# Fitting a helical minibinder to a loop-rich patch of cytochrome c

A single glutamate stands out on this patch of cytochrome c from Burkholderiales, as the one charged side chain among prolines, small residues and aliphatic groups, mostly in loops. The candidate binder was a 77-residue helical miniprotein.

Target sequence: MTRPDPSLRQTLAGLLLPLLAAGFCPAAQAAEDTQTQRGRELFTAKAAPPCATCHTLAAAGSSGEIGPVLDELKPDAARVRRVLQSGLGVMPSYAGKLDAADIEALAQFVSRSAGAVKP

Starting binder: GLSREQREELKEIIIEILKQQIKNFKTVLKQAKQQYERNKGDGGKGREAKRELERVKKIAARFVKKRKAAIKAVKAA

The predicted pose of the binder on its target:
């Protein structure tokens, strides 16, 4: 009679899974600072409307076609900040919706992610 | 592989994302209409706001239609 021992297989799997998970934690997740994380959140979901609805920015995974493609425009932080504050055409002003730190987080996220020469 | 329960949960997540995208496009349309209302009768700004509103209507209609079709396809899968 061959008796398979499922507890031995589960014991080995239990020991190996924690070690593998600990060994494969990507350092890139720990490297993103709070301002960049906030800018990404605002761009993708938390701004009303989210920037990603209208804008294409590869780093955010967005493909909006209503506004300019930010990867092509490569706006610097000052331009992003100005447009967020005043609005432009059908793009609304965010001045009454986002505080200065949020506007700065978006300006930095967009300018750096789009590849602006001077963020 | 994915269990039956995990596949159904993923379908629900995808549908919620698509529904939120539809809501976002509707918000964009509402704000474009408000921008037109603020600028109509302001000469060049009014004409520019009207052109932009019509462009936004066309783009949003196409994207909402695609998202509704995607929701239907996910539910059928």
């Amino acid at each position: 009679m061959t008796r398979p021992d499922p507890s031995l297989r589960q014991t080995l799997a239990g020991l190996l899974l924690p070690l593998l998970a600990a060994g494969f934690c990507p350092a890139a997740q720990a490297a993103e600072d709070t301002q960049t994380q906030r800018g990404r959140e605002l761009f993708t979901a938390k701004a009303a409307p989210p920037c990603a609805t209208c804008h294409t920015l590869a780093a955010a995974g967005s493909s909006g076609e209503i506004g300019p493609v930010l990867d092509e425009l490569k706006p610097d932080a000052a331009r992003v900040r100005r447009v967020l504050q005043s609005g432009l055409g059908v793009m609304p002003s965010y001045a009454g919706k986002l505080d200065a730190a949020d506007i700065e987080a978006l300006a930095q996220f967009v300018s750096r992610s789009a590849g602006a020469v001077k963020p | 592989g994915l269990s039956r329960e995990q596949r159904e949960e993923l379908k629900e997540i995808i549908i919620e994302i698509l529904k939120q995208q539809i809501k976002n496009f509707k918000t964009v349309l509402k704000q474009a209409k408000q921008q037109y209302e603020r600028n109509k009768g302001d000469g060049g700004k009014g004409r520019e706001a009207k052109r932009e509103l019509e462009r936004v209507k066309k783009i949003a209609a196409r994207f909402v239609k695609k998202r509704k079709a995607a929701i239907k396809a996910v539910k059928a899968a």

All structures and changes in binding described here came from a computational model judging predicted interfaces, and none was measured. Each trial made one or more substitutions in the incumbent, meaning the best design so far, and only a predicted improvement was carried forward. The starting binder had no reliable placement on the target.

## Trial 1: F25S

F25S, in the binder's first helix, was predicted to disfavor binding. Serine replaced a large aromatic surface with a small hydroxyl group. Neither version docked convincingly, so no particular contact could be blamed, and Phe25 stayed.

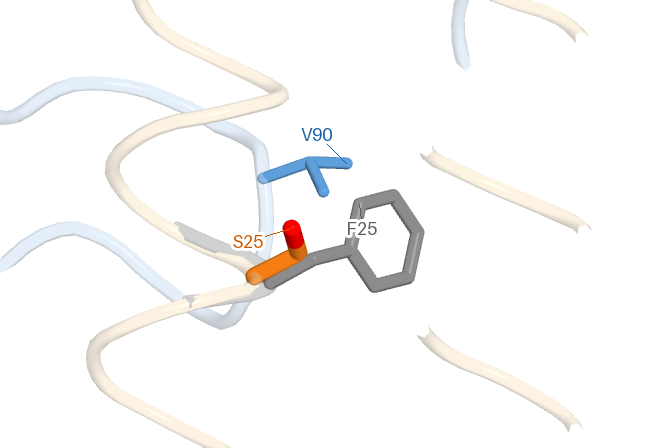
F25S near target Val90, with the old binder overlaid on the new pose, the old side chain gray, the new one orange and target residues blue. Each close-up shows one of several predicted models, with close polar atoms joined by dashes; the discussion ignores those that don't recur across predictions.

## Trial 2: V28K, R55K and F63L

With V28K, R55K and F63L installed, the design was modelled as an inferior binder. The first helix gained a charge at a nonpolar position, while the second kept its charge at 55 and lost a ring at 63. The pose remained uncertain, and the three effects could not be separated.

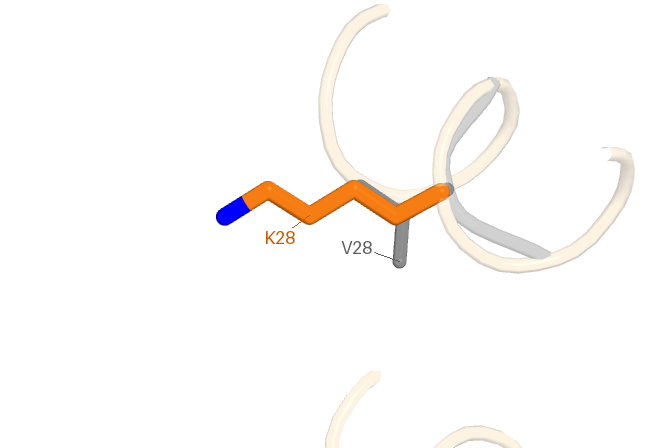
V28K, with no target residue close enough to be drawn.

## Trial 3: Q35M, V56Y and R62N

The predicted affinity conferred by Q35M, V56Y and R62N trailed the incumbent's. Methionine removed an amide from the first helix, and the second gained a bulky ring and lost a positive charge. No dependable contacts were available to explain the decline.

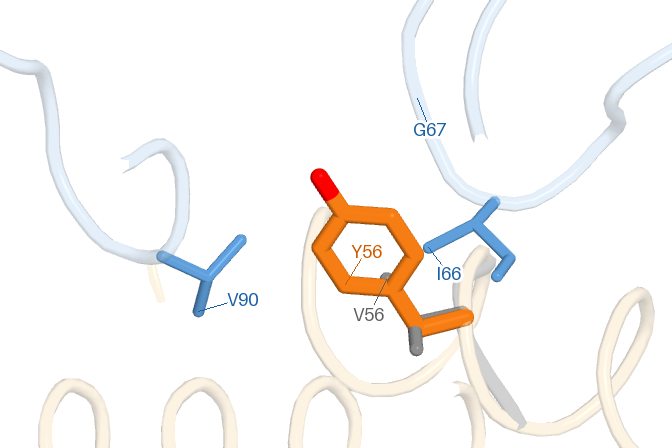
V56Y with target Ile66, Gly67 and Val90.

## Trial 4: I59A

Swapping in I59A left an about equally good binder in the prediction. Alanine trimmed this second-helix side chain to a methyl group. Tolerance in a binder with no settled pose said little about the position's value, and Ile59 was retained.

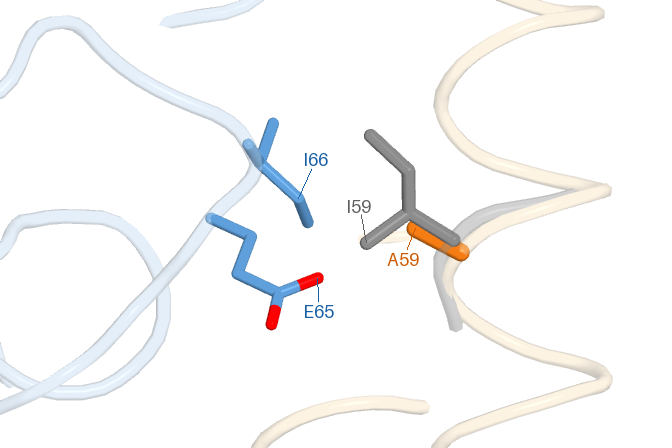
I59A with target Glu65 and Ile66.

## Trial 5: V28L

The V28L variant was expected to bind less tightly than the incumbent. Leucine kept this first-helix position hydrophobic and generally suits helices better than valine, but it is longer and branches differently. The docking was too uncertain to show whether shape was responsible.

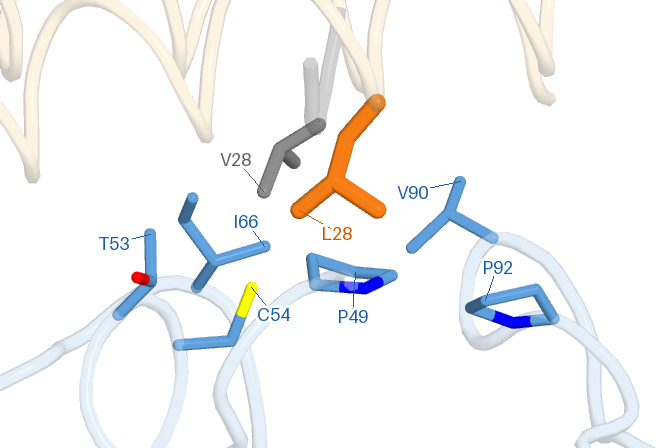
V28L among target Pro49, Thr53, Cys54, Ile66, Val90 and Pro92.

## Trial 6: N24V, E52N and K66V

Together, N24V, E52N and K66V disfavored binding in the model. Each helix received a valine in place of a polar residue, and the second lost two opposite charges. Beta-branched residues can cost helix stability, although no trustworthy interface emerged to suggest a cause.

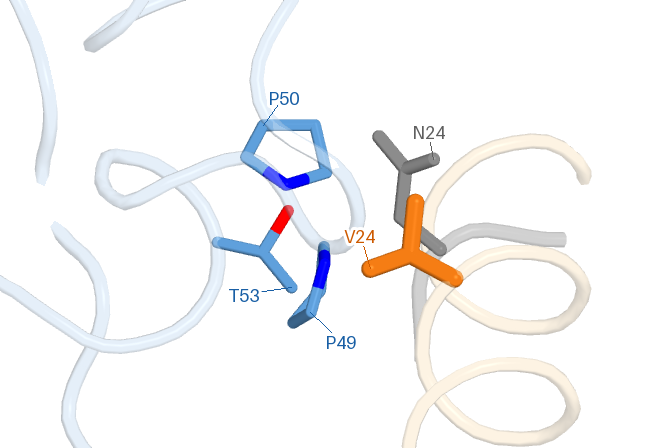
N24V with target Pro49, Pro50 and Thr53.

## Trial 7: E52D, R55K and I59K

Carrying E52D, R55K and I59K, the binder came out inferior in the prediction. All three lay in the second helix, where two preserved charge and the third turned a hydrophobic side chain into a cation. The binder's placement was still unresolved, as was each substitution's share of the loss.

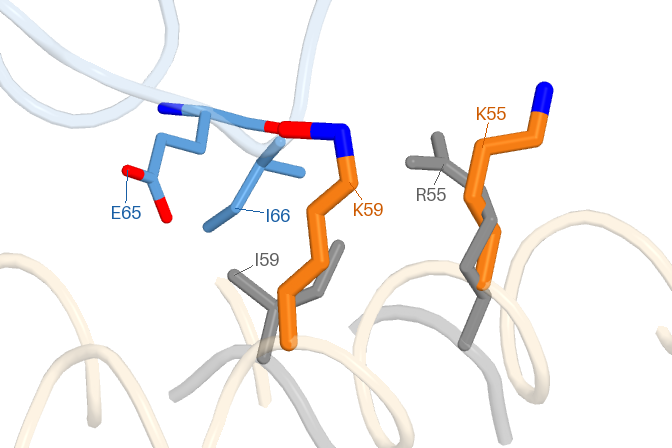
I59K and R55K with target Glu65 and Ile66.

## Trial 8: V28S, R62H and F63H

Computed affinity with V28S, R62H and F63H fell below the incumbent's. Serine made a first-helix position smaller and polar, while histidines replaced a cation and a hydrophobic ring in the second helix. There was no credible pose from which to read a reason.

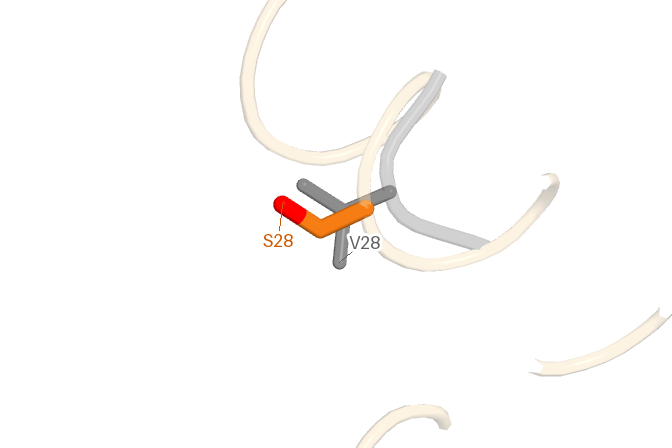
V28S, with no target residue within drawing range.

## Trial 9: F25W

Introducing F25W gave a weaker predicted binder. Tryptophan kept this first-helix position aromatic but enlarged it. Since serine had also lost, phenylalanine may have offered a suitable intermediate size, though no reliable contacts supported that inference.

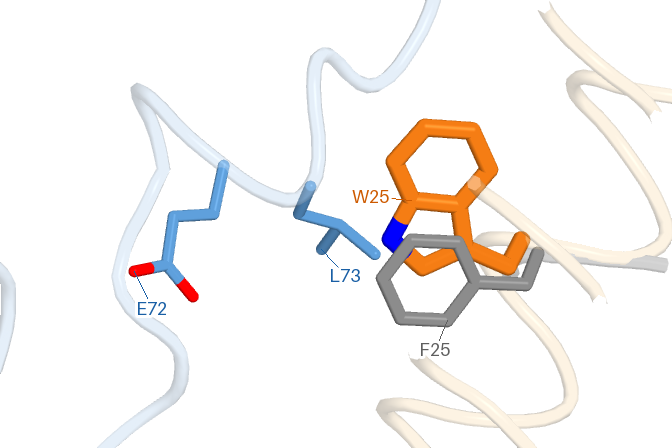
F25W with target Glu72 and Leu73.

## Trial 10: N24L, F25T and E52R

The variant combining N24L, F25T and E52R was predicted to bind less tightly than the incumbent. Hydrophobic bulk moved from position 25 to 24 in the first helix, and a charge was reversed in the second. The rearranged surface found no definite seat on the target.

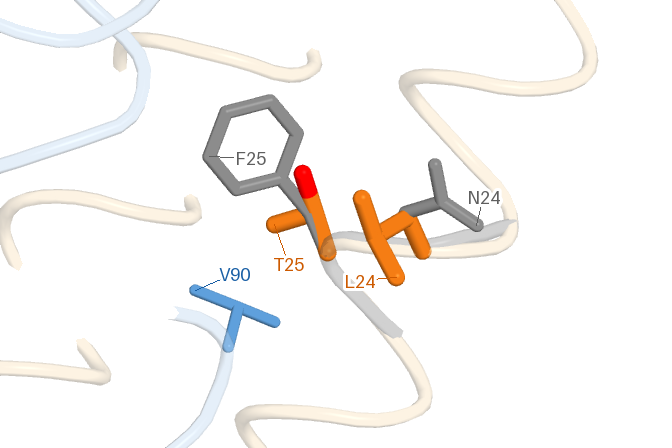
N24L and F25T with target Val90.

## Trial 11: F25D, R62I and F63S

F25D, R62I and F63S were computed to work against binding. Each helix lost a phenylalanine, and the binder became less positive. Losing aromatic surface was a plausible cost, but the uncertain docking left that untested.

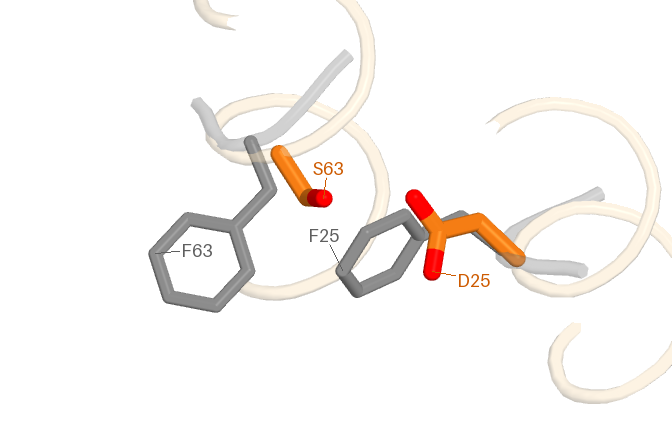
F25D and F63S, with no target residue near enough to show.

## Trial 12: R62T

With R62T in place, the design was predicted to be a poorer binder. Threonine removed the reach and charge of arginine from the second helix and is also a weaker helix former. Without a settled pose, these explanations could not be told apart.

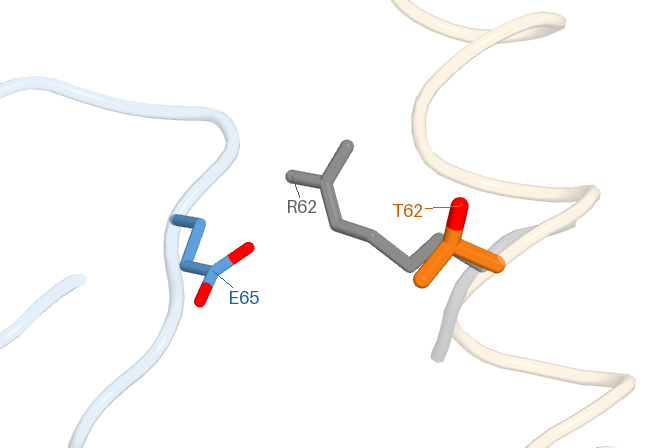
R62T with target Glu65.

## Trial 13: V28M

The modelled affinity of V28M lagged behind the incumbent's. Flexible methionine, like leucine, lengthened this first-helix side chain while keeping it nonpolar. The two results suggested a preference for compact valine, although neither supplied dependable contacts.

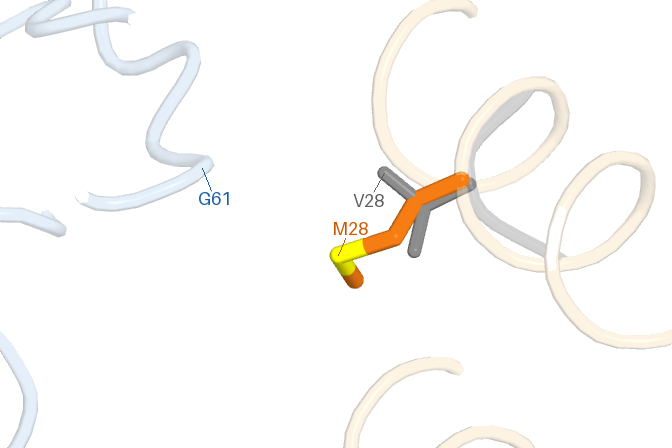
V28M with target Gly61.

## Trial 14: R55F

Swapping in R55F weakened predicted binding. A neutral ring replaced a charged hydrogen-bond donor in the second helix, and the complex stayed too poorly defined to explain the loss. The starting sequence remained the incumbent.

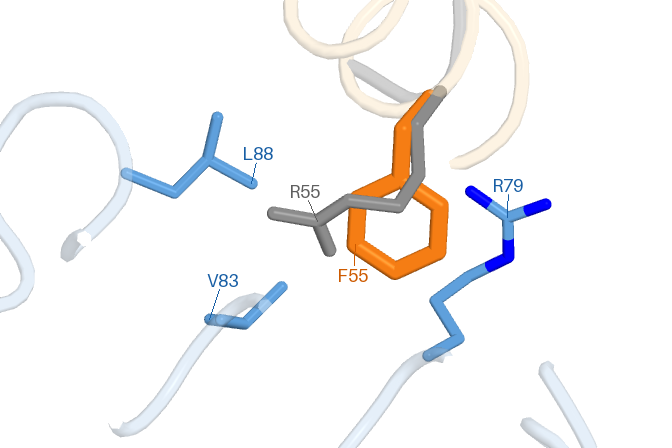
R55F with target Arg79, Val83 and Leu88.

## Trial 15: Q35Y

The Q35Y variant was predicted to bind far more tightly than the incumbent. With glutamine at this first-helix position, the binder had lacked a reliable pose. With tyrosine it adopted one, and Tyr35 rested against target Gly89.

Glycine has no side chain to shield its backbone, so a flat ring can approach closely. That fit probably helped anchor the helix against the target loop. Methionine had brought no such gain here, though it came with two other substitutions. Because Q35Y was made alone, the credit belonged to it, and it was carried forward.

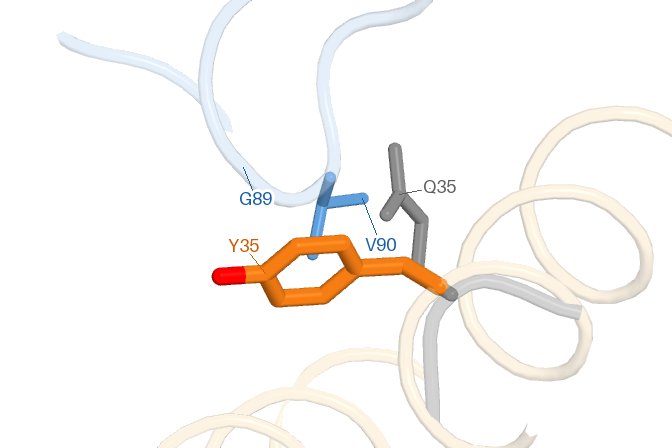
Q35Y with target Gly89 and Val90, the old binder overlaid on the new pose.

## Trial 16: I59W

I59W, in the second helix, strongly disfavored predicted binding. Binder Ile59 had lain against target Glu65 and Ile66. Tryptophan kept the Ile66 contact but met Thr53 instead of Glu65, and the pose shifted, with binder Arg55 newly packing against Ile66.

The indole was probably too large for the space and displaced the binder, so the new contacts did not amount to a better fit. The earlier tolerance of alanine was compatible with a size limit, although it predated a settled pose. Ile59 stayed.

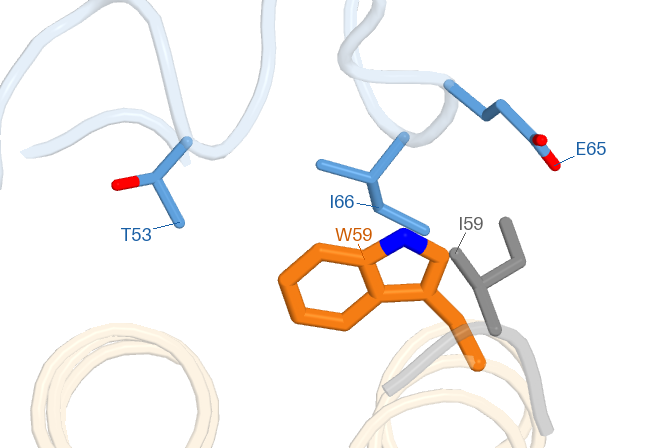
I59W with target Thr53, Glu65 and Ile66.

## Trial 17: E9I, E12A and A32L

With E9I, E12A and A32L installed in the first helix, the binder was predicted to be inferior. Positions 9 and 12 made no lasting target contact before or after, while Leu32 touched target Val90 just as alanine had.

The contact changes appeared elsewhere. Binder Phe25 reached target Ile66 and binder Tyr35 reached Val90, but binder Asn24, Gln31 and Ile59 lost their packing against target Thr53, Pro92 and Ile66, respectively. The larger leucine may have acted as a wedge, though removing two negative charges could also have mattered. None of the three was kept.

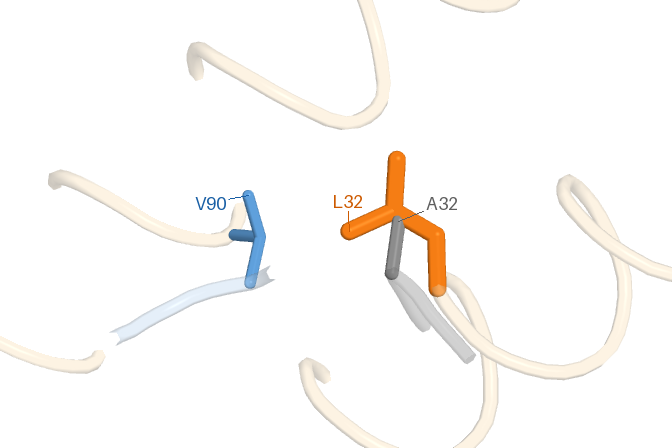
A32L with target Val90.

## Trial 18: N24D, Q31L and E52M

The predicted affinity conferred by N24D, Q31L and E52M roughly equalled the incumbent's. In the first helix, Asp24 retained asparagine's contact with target Pro50 but lost Thr53, and Leu31 lay against target Pro49 and Pro92 as glutamine had. In the second, Met52 settled onto target Val90, which glutamate had only grazed.

Binder Phe25 and Tyr35 also picked up target Ile66 and Val90, respectively, while binder Phe63 lost target Glu65. Added hydrophobic packing may have offset the losses, or each change may have mattered little. The incumbent was retained.

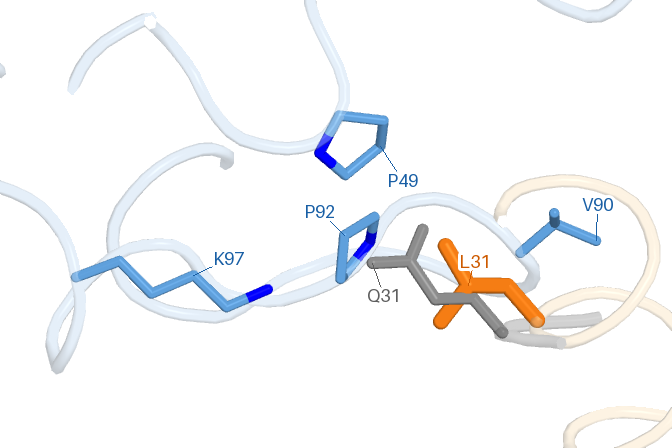
Q31L with target Pro49, Val90, Pro92 and Lys97.

## Trial 19: K30G, Q31L and F63K

Swapping in K30G, Q31L and F63K produced a stronger predicted binder. First-helix position 30 had no persistent target contact as either lysine or glycine. Leu31 kept glutamine's contacts with target Pro49 and Pro92, offering their nonpolar rings a hydrocarbon partner. In the second helix, Phe63 had packed against target Glu65, and Lys63 preserved that packing while adding a salt bridge.

Lysine suits an exposed glutamate because its methylene groups can pack while its tip pairs with the carboxylate. That was the most visible explanation, especially as Q31L had already appeared in a neutral combination, but no variant isolated it. All three substitutions were carried forward.

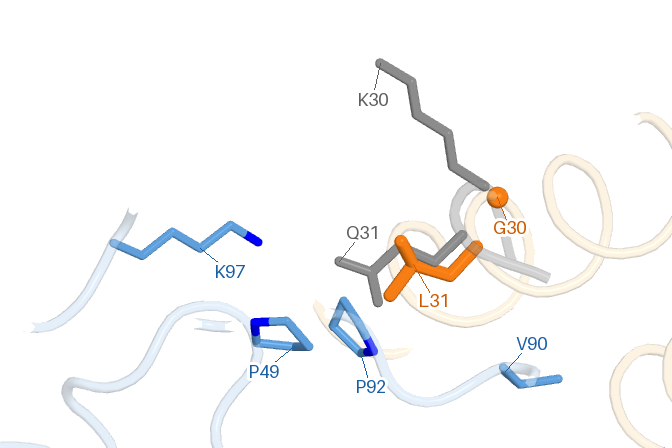
Q31L and K30G with target Pro49, Val90, Pro92 and Lys97.

## The design carrying K30G, Q31L, Q35Y and F63K

The best design overall came from trial 19. It had a confidently modelled interface and was predicted to bind far better than the start.

Final binder: GLSREQREELKEIIIEILKQQIKNFKTVLGLAKQYYERNKGDGGKGREAKRELERVKKIAARKVKKRKAAIKAVKAA

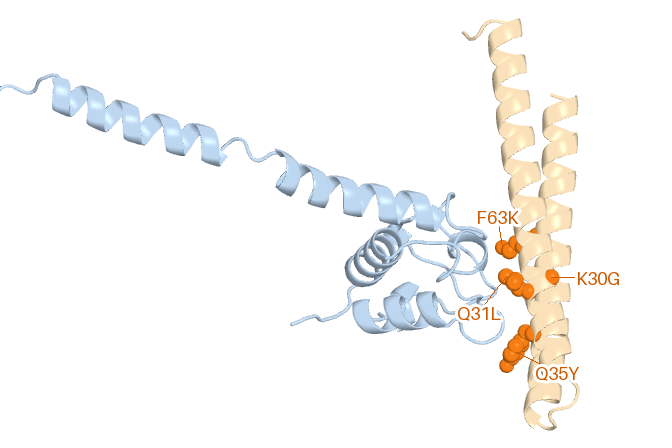
The final complex, with the target pale blue, the binder pale orange and the side chains changed by K30G, Q31L, Q35Y and F63K as orange spheres.

## What this target wants from a binder

On the first helix, the predictions favored tyrosine at binder position 35 against target Gly89, the only improvement traced to a single substitution. Mostly nonpolar side chains continued that face. Binder Ala32 met target Val90, Leu31 spanned target Pro49 and Pro92, and compact Val28 sat among target Pro49, Thr53, Cys54 and Ile66. Binder Asn24 and Phe25 both touched target Thr53, with Asn24 also reaching Pro50.

On the second helix, they favored medium-sized aliphatic groups flanked by positive charge. Binder Val56 and Ile59 covered target Ile66, whose backbone formed a hydrogen bond with binder Arg55. Target Glu65 packed against binder Ile59 and formed salt bridges with binder Arg62 and Lys63.

The clearest thing to avoid was tryptophan at binder position 59. Before the pose settled, the predictions also went against longer side chains at 28, serine or tryptophan at 25, phenylalanine at 55 and threonine at 62. Enlarging Ala32 was suspect but never tested alone. Overall, the predictions favored a ring against the target's glycine, closely sized nonpolar groups across the middle of the site, and long cationic side chains around its glutamate.